# Shaping a nanobody against a von Hippel-Lindau beta domain

The surface covered by the binder consisted of a helical stretch, the loop after it and a nearby tyrosine, and it mixed charged with hydrophobic side chains. It belonged to a von Hippel-Lindau disease tumour suppressor beta domain-containing protein from Nostocales. The binder was a nanobody of 124 residues.

Target sequence: MLKFTHFNLAIISSTWLSCTISAGVPAANAQSKQCESEFVSISRSGKIATEITFINQRNASVRLYWLDYSGQRKFYALIAPSNRITQSTYVTHPWVITDSKNNCLGVYYPDGQPRIVEIL

Starting nanobody: QVQLVESGGGSVQAGGSLRLSCAASGSSISEFRMAWFRQAPGKGREGVAVIFFGTYYGDAVKGRFTISQDNAKNTLYLQMNSLKPEDTAMYYCAAYLAFSGSGFISYTSDNAYWGQGTQVTVSS

Structure prediction before any mutation:
């Protein structure tokens, strides 16, 4: 895997339910559900190579982690606001995006075609 | 496509043991990444154990809990030993679809099947 660096988010019209006082979590249930799956997201030896692109649409940097063959976070990149990173990977390799305090923002699996993920 | 029913919960003294079962119907559990989650009152739901080509545990339960499955009986198990009061929670069985590489599909609760849970209460 490449080791490179760095460097370096409404209309969520979703609902009136998003009364977020904290750090812009407009759909706490959706983010919470997406991040529950981190516990079950463990890389397997890959045969289907692909790529995944993360576009940081938030006003703060996010952290990109690979979930390794033991389900542990391995740091890959910091993505500054409005920046993107394209990561070579495999369809069986999940990735985690976190905020600056390492709180999970999302868990993502690549697919058999290059995938673009916008981080809001 | 799969229905999950947990059983085996109950009240036990600290230091005791319980064995939870999760009976599945509708599909073979061998097609899924099977897991146990738990939720204590006032807390978020947290992962306990996963079985998928191996076994993986949350830090709080490593060495005390053992996940296993019997594909012939279509049943997932959680052996819980050396129970502590902090293990008190509703325990849920979950079946996650094996990843197939579809775009934008994340493995969330919306992409998983859940049982209704079984209560475990550990008293001092």
């Amino acid at each position: 895997m490449l080791k490179f660096t760095h460097f370096n988010l409404a209309i969520i019209s979703s609902t009136w339910l998003s009364c977020t006082i904290s750090a812009g979590v407009p759909a706490a249930n959706a983010q919470s559900k997406q991040c529950e799956s981190e516990f079950v997201s463990i890389s397997r030896s890959g045969k289907i190579a692909t790529e995944i692109t993360f576009i940081n649409q938030r006003n703060a940097s996010v952290r990109l982690y690979w979930l390794d063959y033991s389900g542990q976070r391995k740091f890959y990149a910091l993505i500054a606001p409005s920046n993107r990173i394209t990561q070579s990977t495999y369809v069986t390799h999940p990735w985690v995006i976190t905020d600056s305090k390492n709180n999970c923002l999302g868990v993502y699996y690549p697919d058999g075609q290059p995938r673009i993920v916008e981080i809001l | 496509q799969v229905q999950l029913v947990e059983s085996g919960g109950g009240s036990v003294q600290a230091g005791g043991s319980l064995r939870l079962s999760c009976a599945a119907s509708g599909s073979s559990i061998s097609e899924f990444r099977m897991a146990w989650f738990r939720q204590a009152p006032g807390k978020g739901r947290e992962g306990v154990a996963v079985i998928f080509f191996g076994t993986y545990y949350g830090d709080a339960v490593k060495g005390r809990f053992t996940i296993s499955q019997d594909n012939a009986k279509n049943t997932l198990y959680l052996q819980m030993n050396s129970l502590k009061p902090e293990d008190t929670a509703m325990y849920y069985c979950a079946a996650y679809l094996a990843f197939s590489g579809s775009g934008f599909i994340s493995y969330t609760s919306d992409n998983a099947y859940w049982g209704q849970g079984t209560q475990v209460t550990v008293s001092s």

Every structure and every effect on binding described here came from computation, not experiment. Residues are numbered sequentially along each chain, without an antibody numbering scheme. Each trial made one or more replacements in the running best, initially the starting nanobody, and was compared with it.

## Trial 1

Binder arginine 33 was changed to histidine, tyrosine 57 to histidine and tyrosine 96 to lysine. Arg33, in CDR1, had hydrogen-bonded to the target's Val40 backbone and Tyr109. Tyr57, in CDR2, had grazed target Phe39, and Tyr96, in CDR3, had rested on target Ser37 and Val40.

Predicted binding fell sharply, and the starting design was kept. The variant could not be placed reliably on the target. Shortening residue 33 or putting a charge beside the target's Val40 might each have contributed.

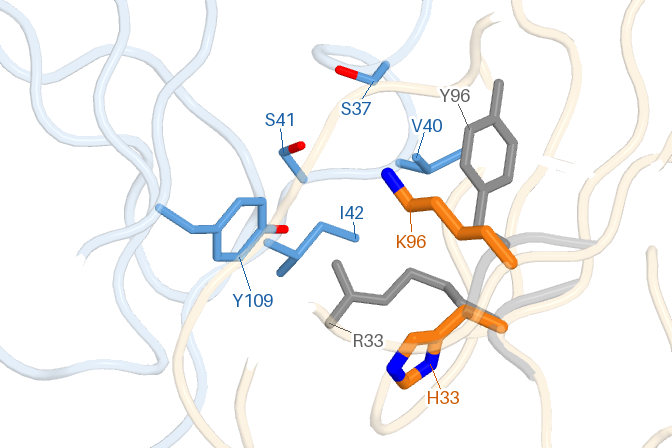
Arginine 33 to histidine and tyrosine 96 to lysine near target Ser37, Val40 and Tyr109, with old side chains gray, new ones orange and target residues blue. Dashes in these pictures mark polar contacts in a single prediction; the text goes by what most predictions agree on, which may be fewer bonds.

## Trial 2

Binder phenylalanine 52, in CDR2, was changed to asparagine. Its ring had lain against the target's Arg44.

The replacement favored binding in the model and was carried forward. Asn52 made no lasting contact, but the pose shifted. Binder Tyr56 moved from target Ile42 to Phe39, while binder Arg33 lost its bond to target Tyr109 and binder Tyr96 left target Ser37. These contacts did not explain the gain.

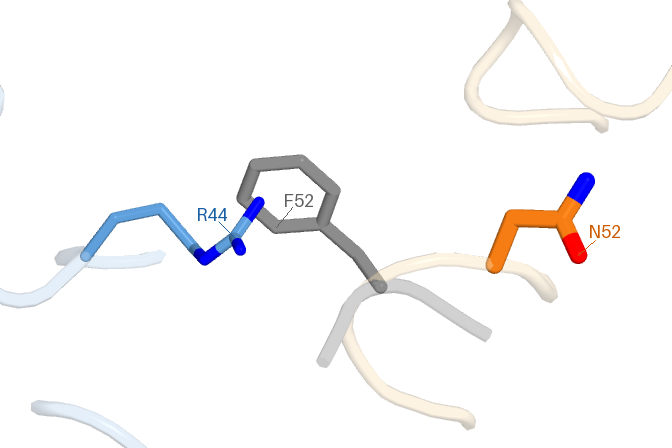
Phenylalanine 52 to asparagine, beside target Arg44.

## Trial 3

Binder tyrosine 56 was changed to lysine, tyrosine 96 to phenylalanine and phenylalanine 104 to arginine. Tyr56 had touched target Phe39, and Tyr96 target Val40. Phe104, in CDR3, had lain against target Ile48, Val91 and Gly112.

Predicted binding improved, and all three entered the running best. Lys56 kept the contact with Phe39 and hydrogen-bonded to the target's Gly71 backbone, while Phe96 stayed on Val40. Arg104 lay against target Tyr109 and formed a salt bridge with target Asp111, despite the like charge of target Arg115 nearby. The new polar links plausibly helped, although no replacement was tested alone.

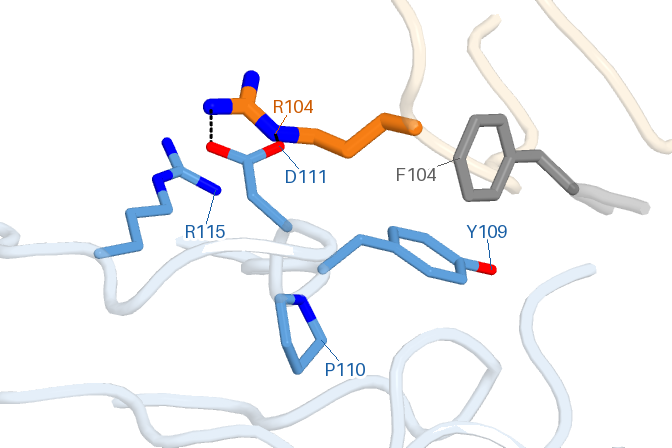
Phenylalanine 104 to arginine, among target Tyr109, Pro110, Asp111 and Arg115.

## Trial 4

In the binder's CDR3, alanine 98 was changed to proline, threonine 108 to glycine and aspartate 110 to leucine. Ala98 had made no regular contact, Thr108 had grazed target Ser37, and Asp110 had formed a salt bridge with target Lys33.

With these swapped in, the nanobody was expected to bind more weakly, and they were dropped. The pose shifted, with Pro98 brushing target Arg44, Gly108 making no steady contact and Leu110 meeting target Ser37 and Tyr109. The salt bridges to target Lys33 and Asp111 both disappeared, which probably outweighed the new packing.

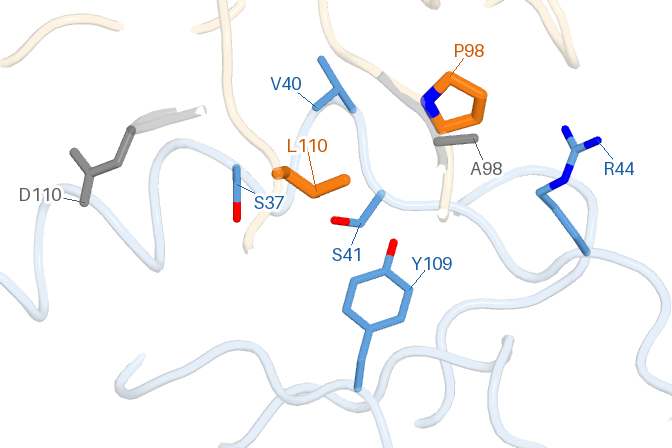
Aspartate 110 to leucine and alanine 98 to proline, near target Ser37, Arg44 and Tyr109.

## Trial 5

Binder arginine 33 was changed to lysine. In the running best, the arginine had hydrogen-bonded to the target's Val40 backbone and packed against Val40 and Ile42.

The variant showed a large loss in computed affinity and was discarded. The lysine preserved both interactions with Val40 but no longer reached Ile42. Positive charge was evidently not enough. Arginine's broad, flat guanidinium group may have fitted this site better, although the contact changes were small for so large a loss.

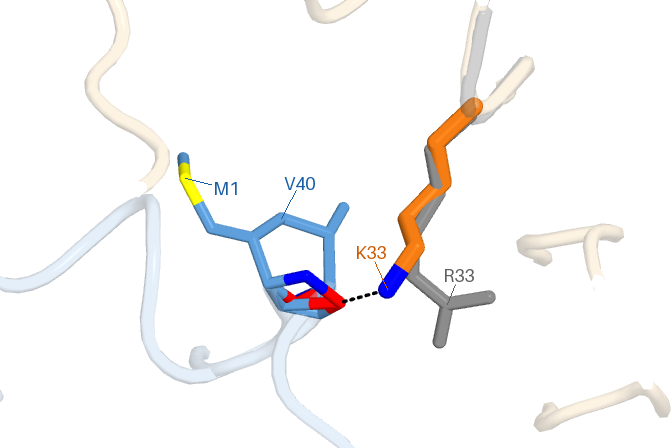
Arginine 33 to lysine, with target Val40 and Met1.

## Trial 6

In the binder's CDR3, isoleucine 105 was changed to tyrosine, tyrosine 107 to proline and alanine 112 to serine. Ile105 had touched target Val91 and Thr92, Tyr107 had touched target Val40, and Ala112 had had no steady partner.

Predicted binding went down, so the running best stood. Tyr105 lay against target Tyr109, Pro107 met target Ser37, Val40 and Tyr109, and Ser112 remained unengaged. Elsewhere, binder Arg33 lost target Ile42. Proline's rigid backbone may have reshaped the loop, but its effect was not isolated.

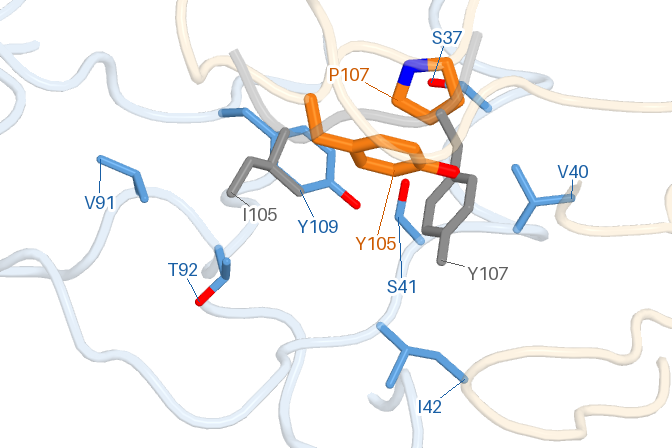
Tyrosine 107 to proline and isoleucine 105 to tyrosine, near target Val40, Val91, Thr92 and Tyr109.

## Trial 7

Binder arginine 33 was changed to aspartate, leucine 97 to glutamate and arginine 104 to tyrosine. Arg33 had held target Val40 and Ile42, Leu97 in CDR3 had made no regular contact, and Arg104 had paired with target Asp111.

The combination strongly disfavored binding in the model and was set aside. Asp33 formed a salt bridge with target Arg44, Glu97 found no partner and Tyr104 rested on target Val91. The new charge pair apparently could not make up for losing the interactions of both arginines.

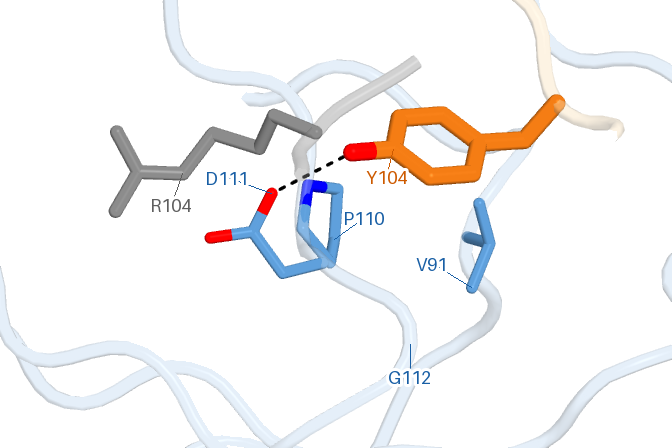
Arginine 104 to tyrosine, among target Val91, Pro110, Asp111 and Gly112.

## Trial 8

Binder serine 109, in CDR3, was changed to arginine. The serine had hydrogen-bonded to Glu36 and Ser37 in the target's helix.

Predicted binding deteriorated, and the serine was retained. Arg109 formed a salt bridge with target Glu36, but the binder's framework Arg45 lost its own bridge to that residue, and framework Phe37 left target Phe39. The bulky newcomer seemed to displace an existing interaction while giving up the serine's hydrogen bonds.

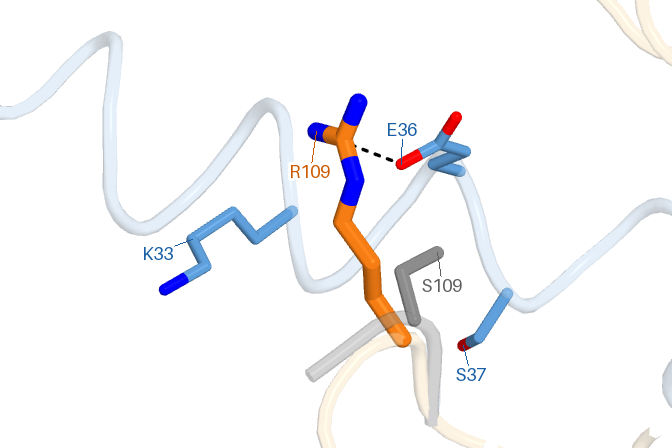
Serine 109 to arginine, beside target Lys33, Glu36 and Ser37.

## Trial 9

Binder arginine 33 was changed to serine, tyrosine 107 to phenylalanine and aspartate 110 to glutamate. Arg33 had engaged target Val40 and Ile42, Tyr107 had touched Val40, and Asp110 had paired with target Lys33.

The resulting nanobody was predicted to be a much weaker binder and was not kept. Ser33 had no stable contact, and Glu110 touched target Lys33 without a salt bridge. Phe107 met target Ser37, Val40 and Tyr109. Given trial 5, removal of the arginine was the likeliest cause.

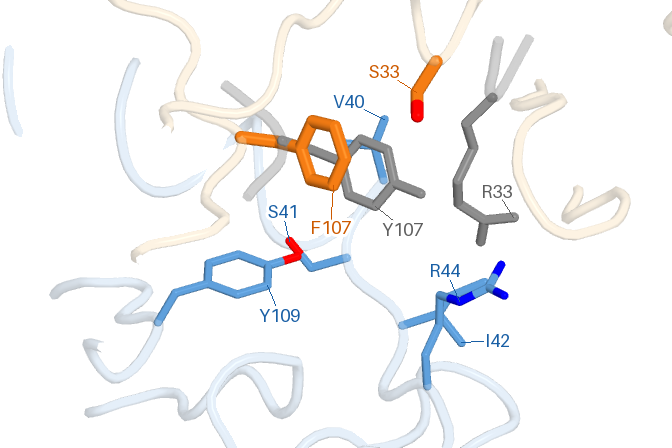
Tyrosine 107 to phenylalanine and arginine 33 to serine, near target Val40, Ile42 and Tyr109.

## Trial 10

Binder phenylalanine 53 was changed to tyrosine, isoleucine 105 to tyrosine and serine 109 to glycine. Phe53, in CDR2, had skimmed target Ile42 and Arg44. Ile105 had rested on target Val91 and Thr92, and Ser109 had bonded to target Glu36 and Ser37.

The variant gained computed affinity and became the running best. Tyr53 settled against target Arg44. Tyr105 hydrogen-bonded to the target's Ile42 backbone and Arg44, and packed against Arg44, Thr92 and Tyr109. Gly109 only brushed target Ser37, while binder Tyr107 and Thr108 engaged target Tyr109.

A tyrosine offers both a ring and a hydroxyl, which probably suited this partly polar patch. Tyr105 had not made these hydrogen bonds in trial 6, so its contribution appeared to depend on its neighbours.

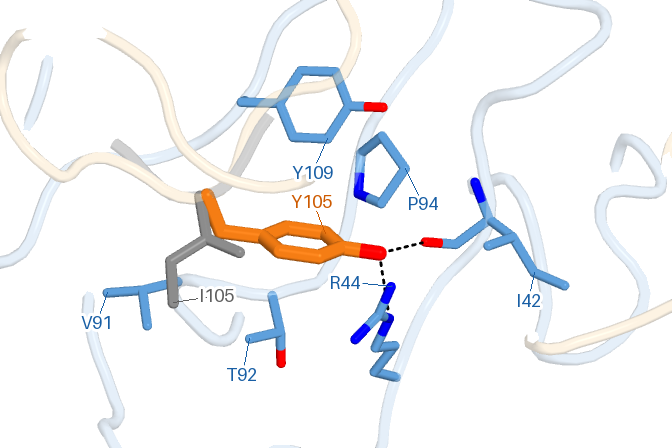
Isoleucine 105 to tyrosine, among target Ile42, Arg44, Thr92 and Tyr109.

## Trial 11

Binder valine 50 was changed to methionine, tyrosine 107 to leucine and threonine 108 to histidine. Val50, in CDR2, had touched target Phe39 and Val40. Tyr107 had packed against target Val40 and Tyr109 and hydrogen-bonded to Arg44 and Tyr109. Thr108 had rested on target Val107 and Tyr109.

Predicted binding dropped steeply, and none was carried forward. In a shifted pose, Met50 also reached target Ile42, Leu107 kept the packing but lost the bond to Arg44, and His108 came away. Binder Tyr105 lost its hydrogen bonds too, suggesting that the CDR3 contacts supported one another.

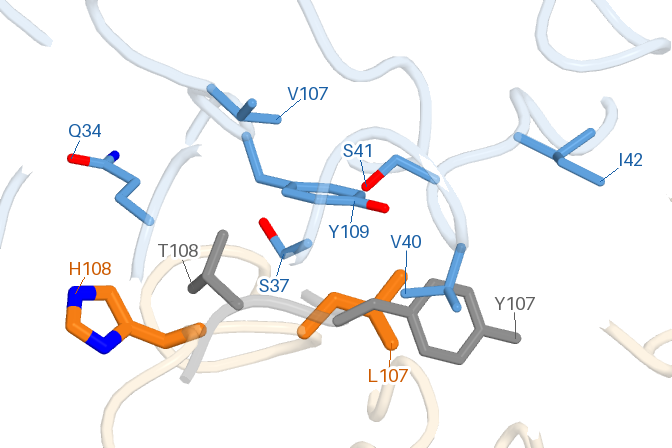
Tyrosine 107 to leucine and threonine 108 to histidine, near target Ser37, Val40, Val107 and Tyr109.

## Trial 12

Binder tyrosine 53, which had lain against target Arg44, was changed to tryptophan.

The replacement disfavored binding in the model and was dropped. Trp53 still met Arg44, but binder Tyr105 lost its bond to the target's Ile42 backbone, and binder Tyr107 and Thr108 lost interactions with target Tyr109. The larger ring may have disturbed the seating of CDR3.

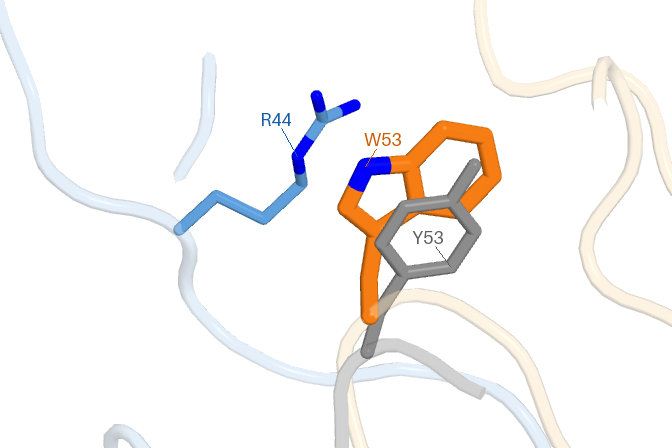
Tyrosine 53 to tryptophan, beside target Arg44.

## Trial 13

Binder tyrosine 53, the partner of target Arg44, was next changed to leucine.

Predicted binding declined, and the tyrosine stayed. Leu53 only grazed target Ile42 and Arg44, and binder Tyr105 lost its hydrogen bonds to both. Together with trial 12, this suggested that the site suited an aromatic ring of moderate size, which might steady Arg44 for the neighbouring loop.

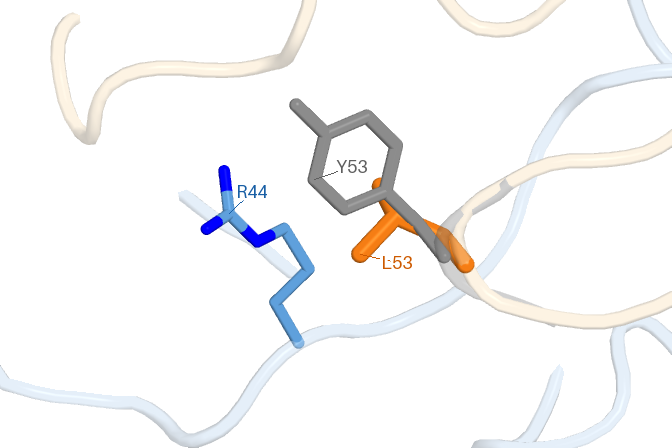
Tyrosine 53 to leucine, beside target Arg44.

## Trial 14

Binder tyrosine 53 was changed to phenylalanine, tyrosine 105 to serine and threonine 108 to isoleucine. Tyr53 had touched target Arg44, Tyr105 had engaged target Ile42, Arg44, Thr92 and Tyr109, and Thr108 had met target Val107 and Tyr109.

With these in place, the nanobody was expected to bind less well, and the running best was unchanged. The pose shifted. Phe53 stayed on Arg44 and Ile108 met target Ser37, Val40 and Tyr109, but Ser105 made only glancing contacts. Serine was probably too short to stand in for tyrosine.

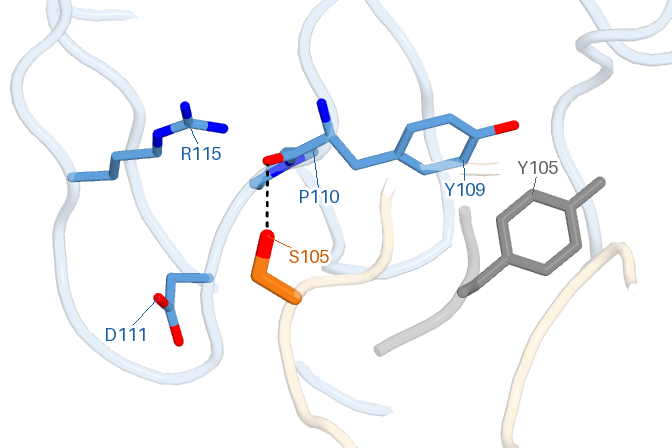
Tyrosine 105 to serine, near target Tyr109, Pro110, Asp111 and Arg115.

## Trial 15

Binder arginine 33 was changed to isoleucine, tyrosine 105 to glutamine and serine 106 to tyrosine. Arg33 had held target Val40 and Ile42, Tyr105 had bonded to target Ile42 and Arg44, and Ser106, in CDR3, had touched target Tyr109.

The variant suffered a large loss in computed affinity and was rejected. Ile33 scarcely reached Val40, Gln105 had no steady partner and Tyr106 remained on target Tyr109. In the shifted pose, binder Asn52 engaged target Val40 and Ile42, apparently without compensating for the lost contacts.

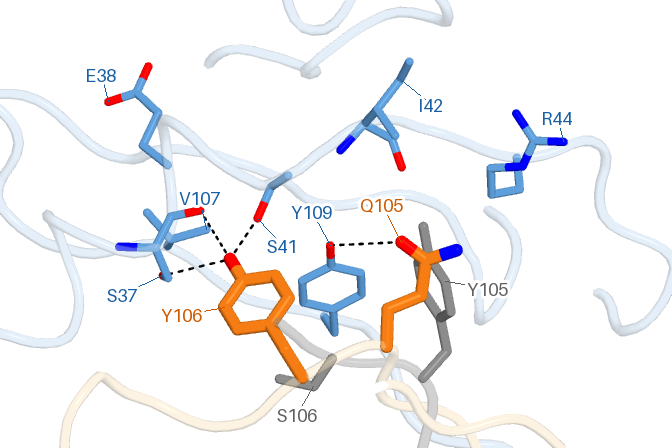
Tyrosine 105 to glutamine and serine 106 to tyrosine, near target Ile42, Arg44 and Tyr109.

## Trial 16

Binder arginine 33 was changed to threonine, tyrosine 105 to arginine and tyrosine 107 to threonine. Arg33 had bonded to the target's Val40 backbone, and both tyrosines had engaged target Arg44 and Tyr109.

Predicted binding fell heavily, and the replacements were discarded. The nanobody took a different pose, with Thr33 grazing target Val40, Arg105 on target Tyr109 and Thr107 on target Gln34. Removing these anchors together probably left too little to hold the earlier orientation.

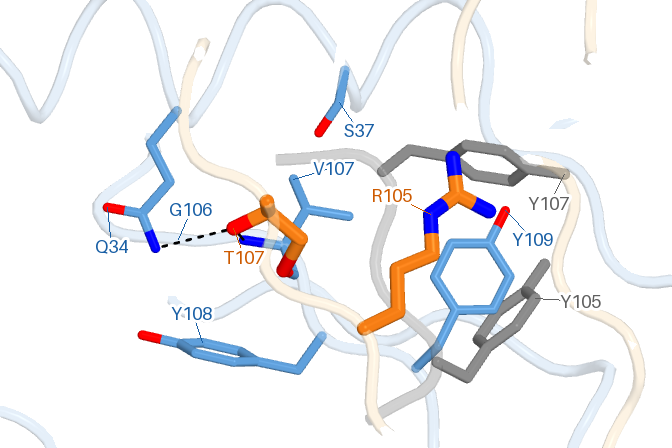
Tyrosine 105 to arginine and tyrosine 107 to threonine, near target Gln34, Ser37 and Tyr109.

## What the target wants from a binder

The best design overall came from trial 10. It carried Asn52, Tyr53, Lys56, Phe96, Arg104, Tyr105 and Gly109, and it was predicted to bind far better than the starting nanobody, with a confidently modelled interface.

Final nanobody: QVQLVESGGGSVQAGGSLRLSCAASGSSISEFRMAWFRQAPGKGREGVAVINYGTKYGDAVKGRFTISQDNAKNTLYLQMNSLKPEDTAMYYCAAFLAFSGSGRYSYTGDNAYWGQGTQVTVSS

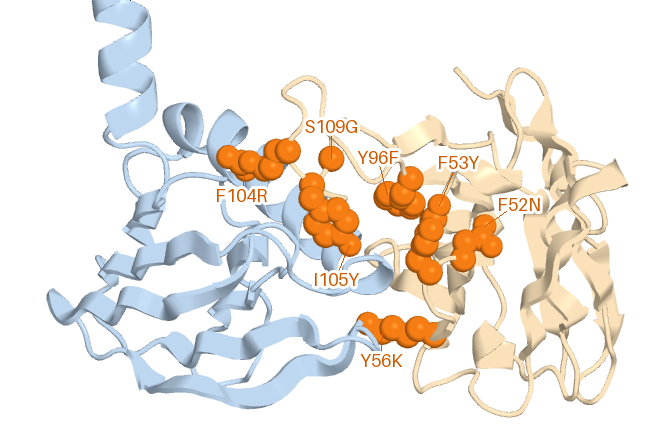
The final complex, with the target pale blue, the binder pale orange and side chains that differ from the start shown as orange spheres.

The predictions favored arginine at binder position 33, bonded to the target's Val40 backbone and lying against Ile42. Every variant without it fared far worse, including the one that changed it only to lysine. Around it, the hydrophobic binder residues Phe37, Val50 and Phe96 covered target Val40, with the first two also covering Phe39.

Around target Arg44 and Tyr109, the models favored tyrosines at binder positions 53, 105 and 107. Position 53 preferred tyrosine to tryptophan or leucine, whereas the evidence for the other two came from combined replacements. The favored design also placed binder Arg45 against target Glu36, Arg104 against target Asp111 and Lys56 against the target's Gly71 backbone.

The predictions argued against replacing Arg33, putting arginine at binder position 109 where it competed for target Glu36, and stripping the tyrosines from CDR3. A new contact was seldom worthwhile in these models when it cost an established one.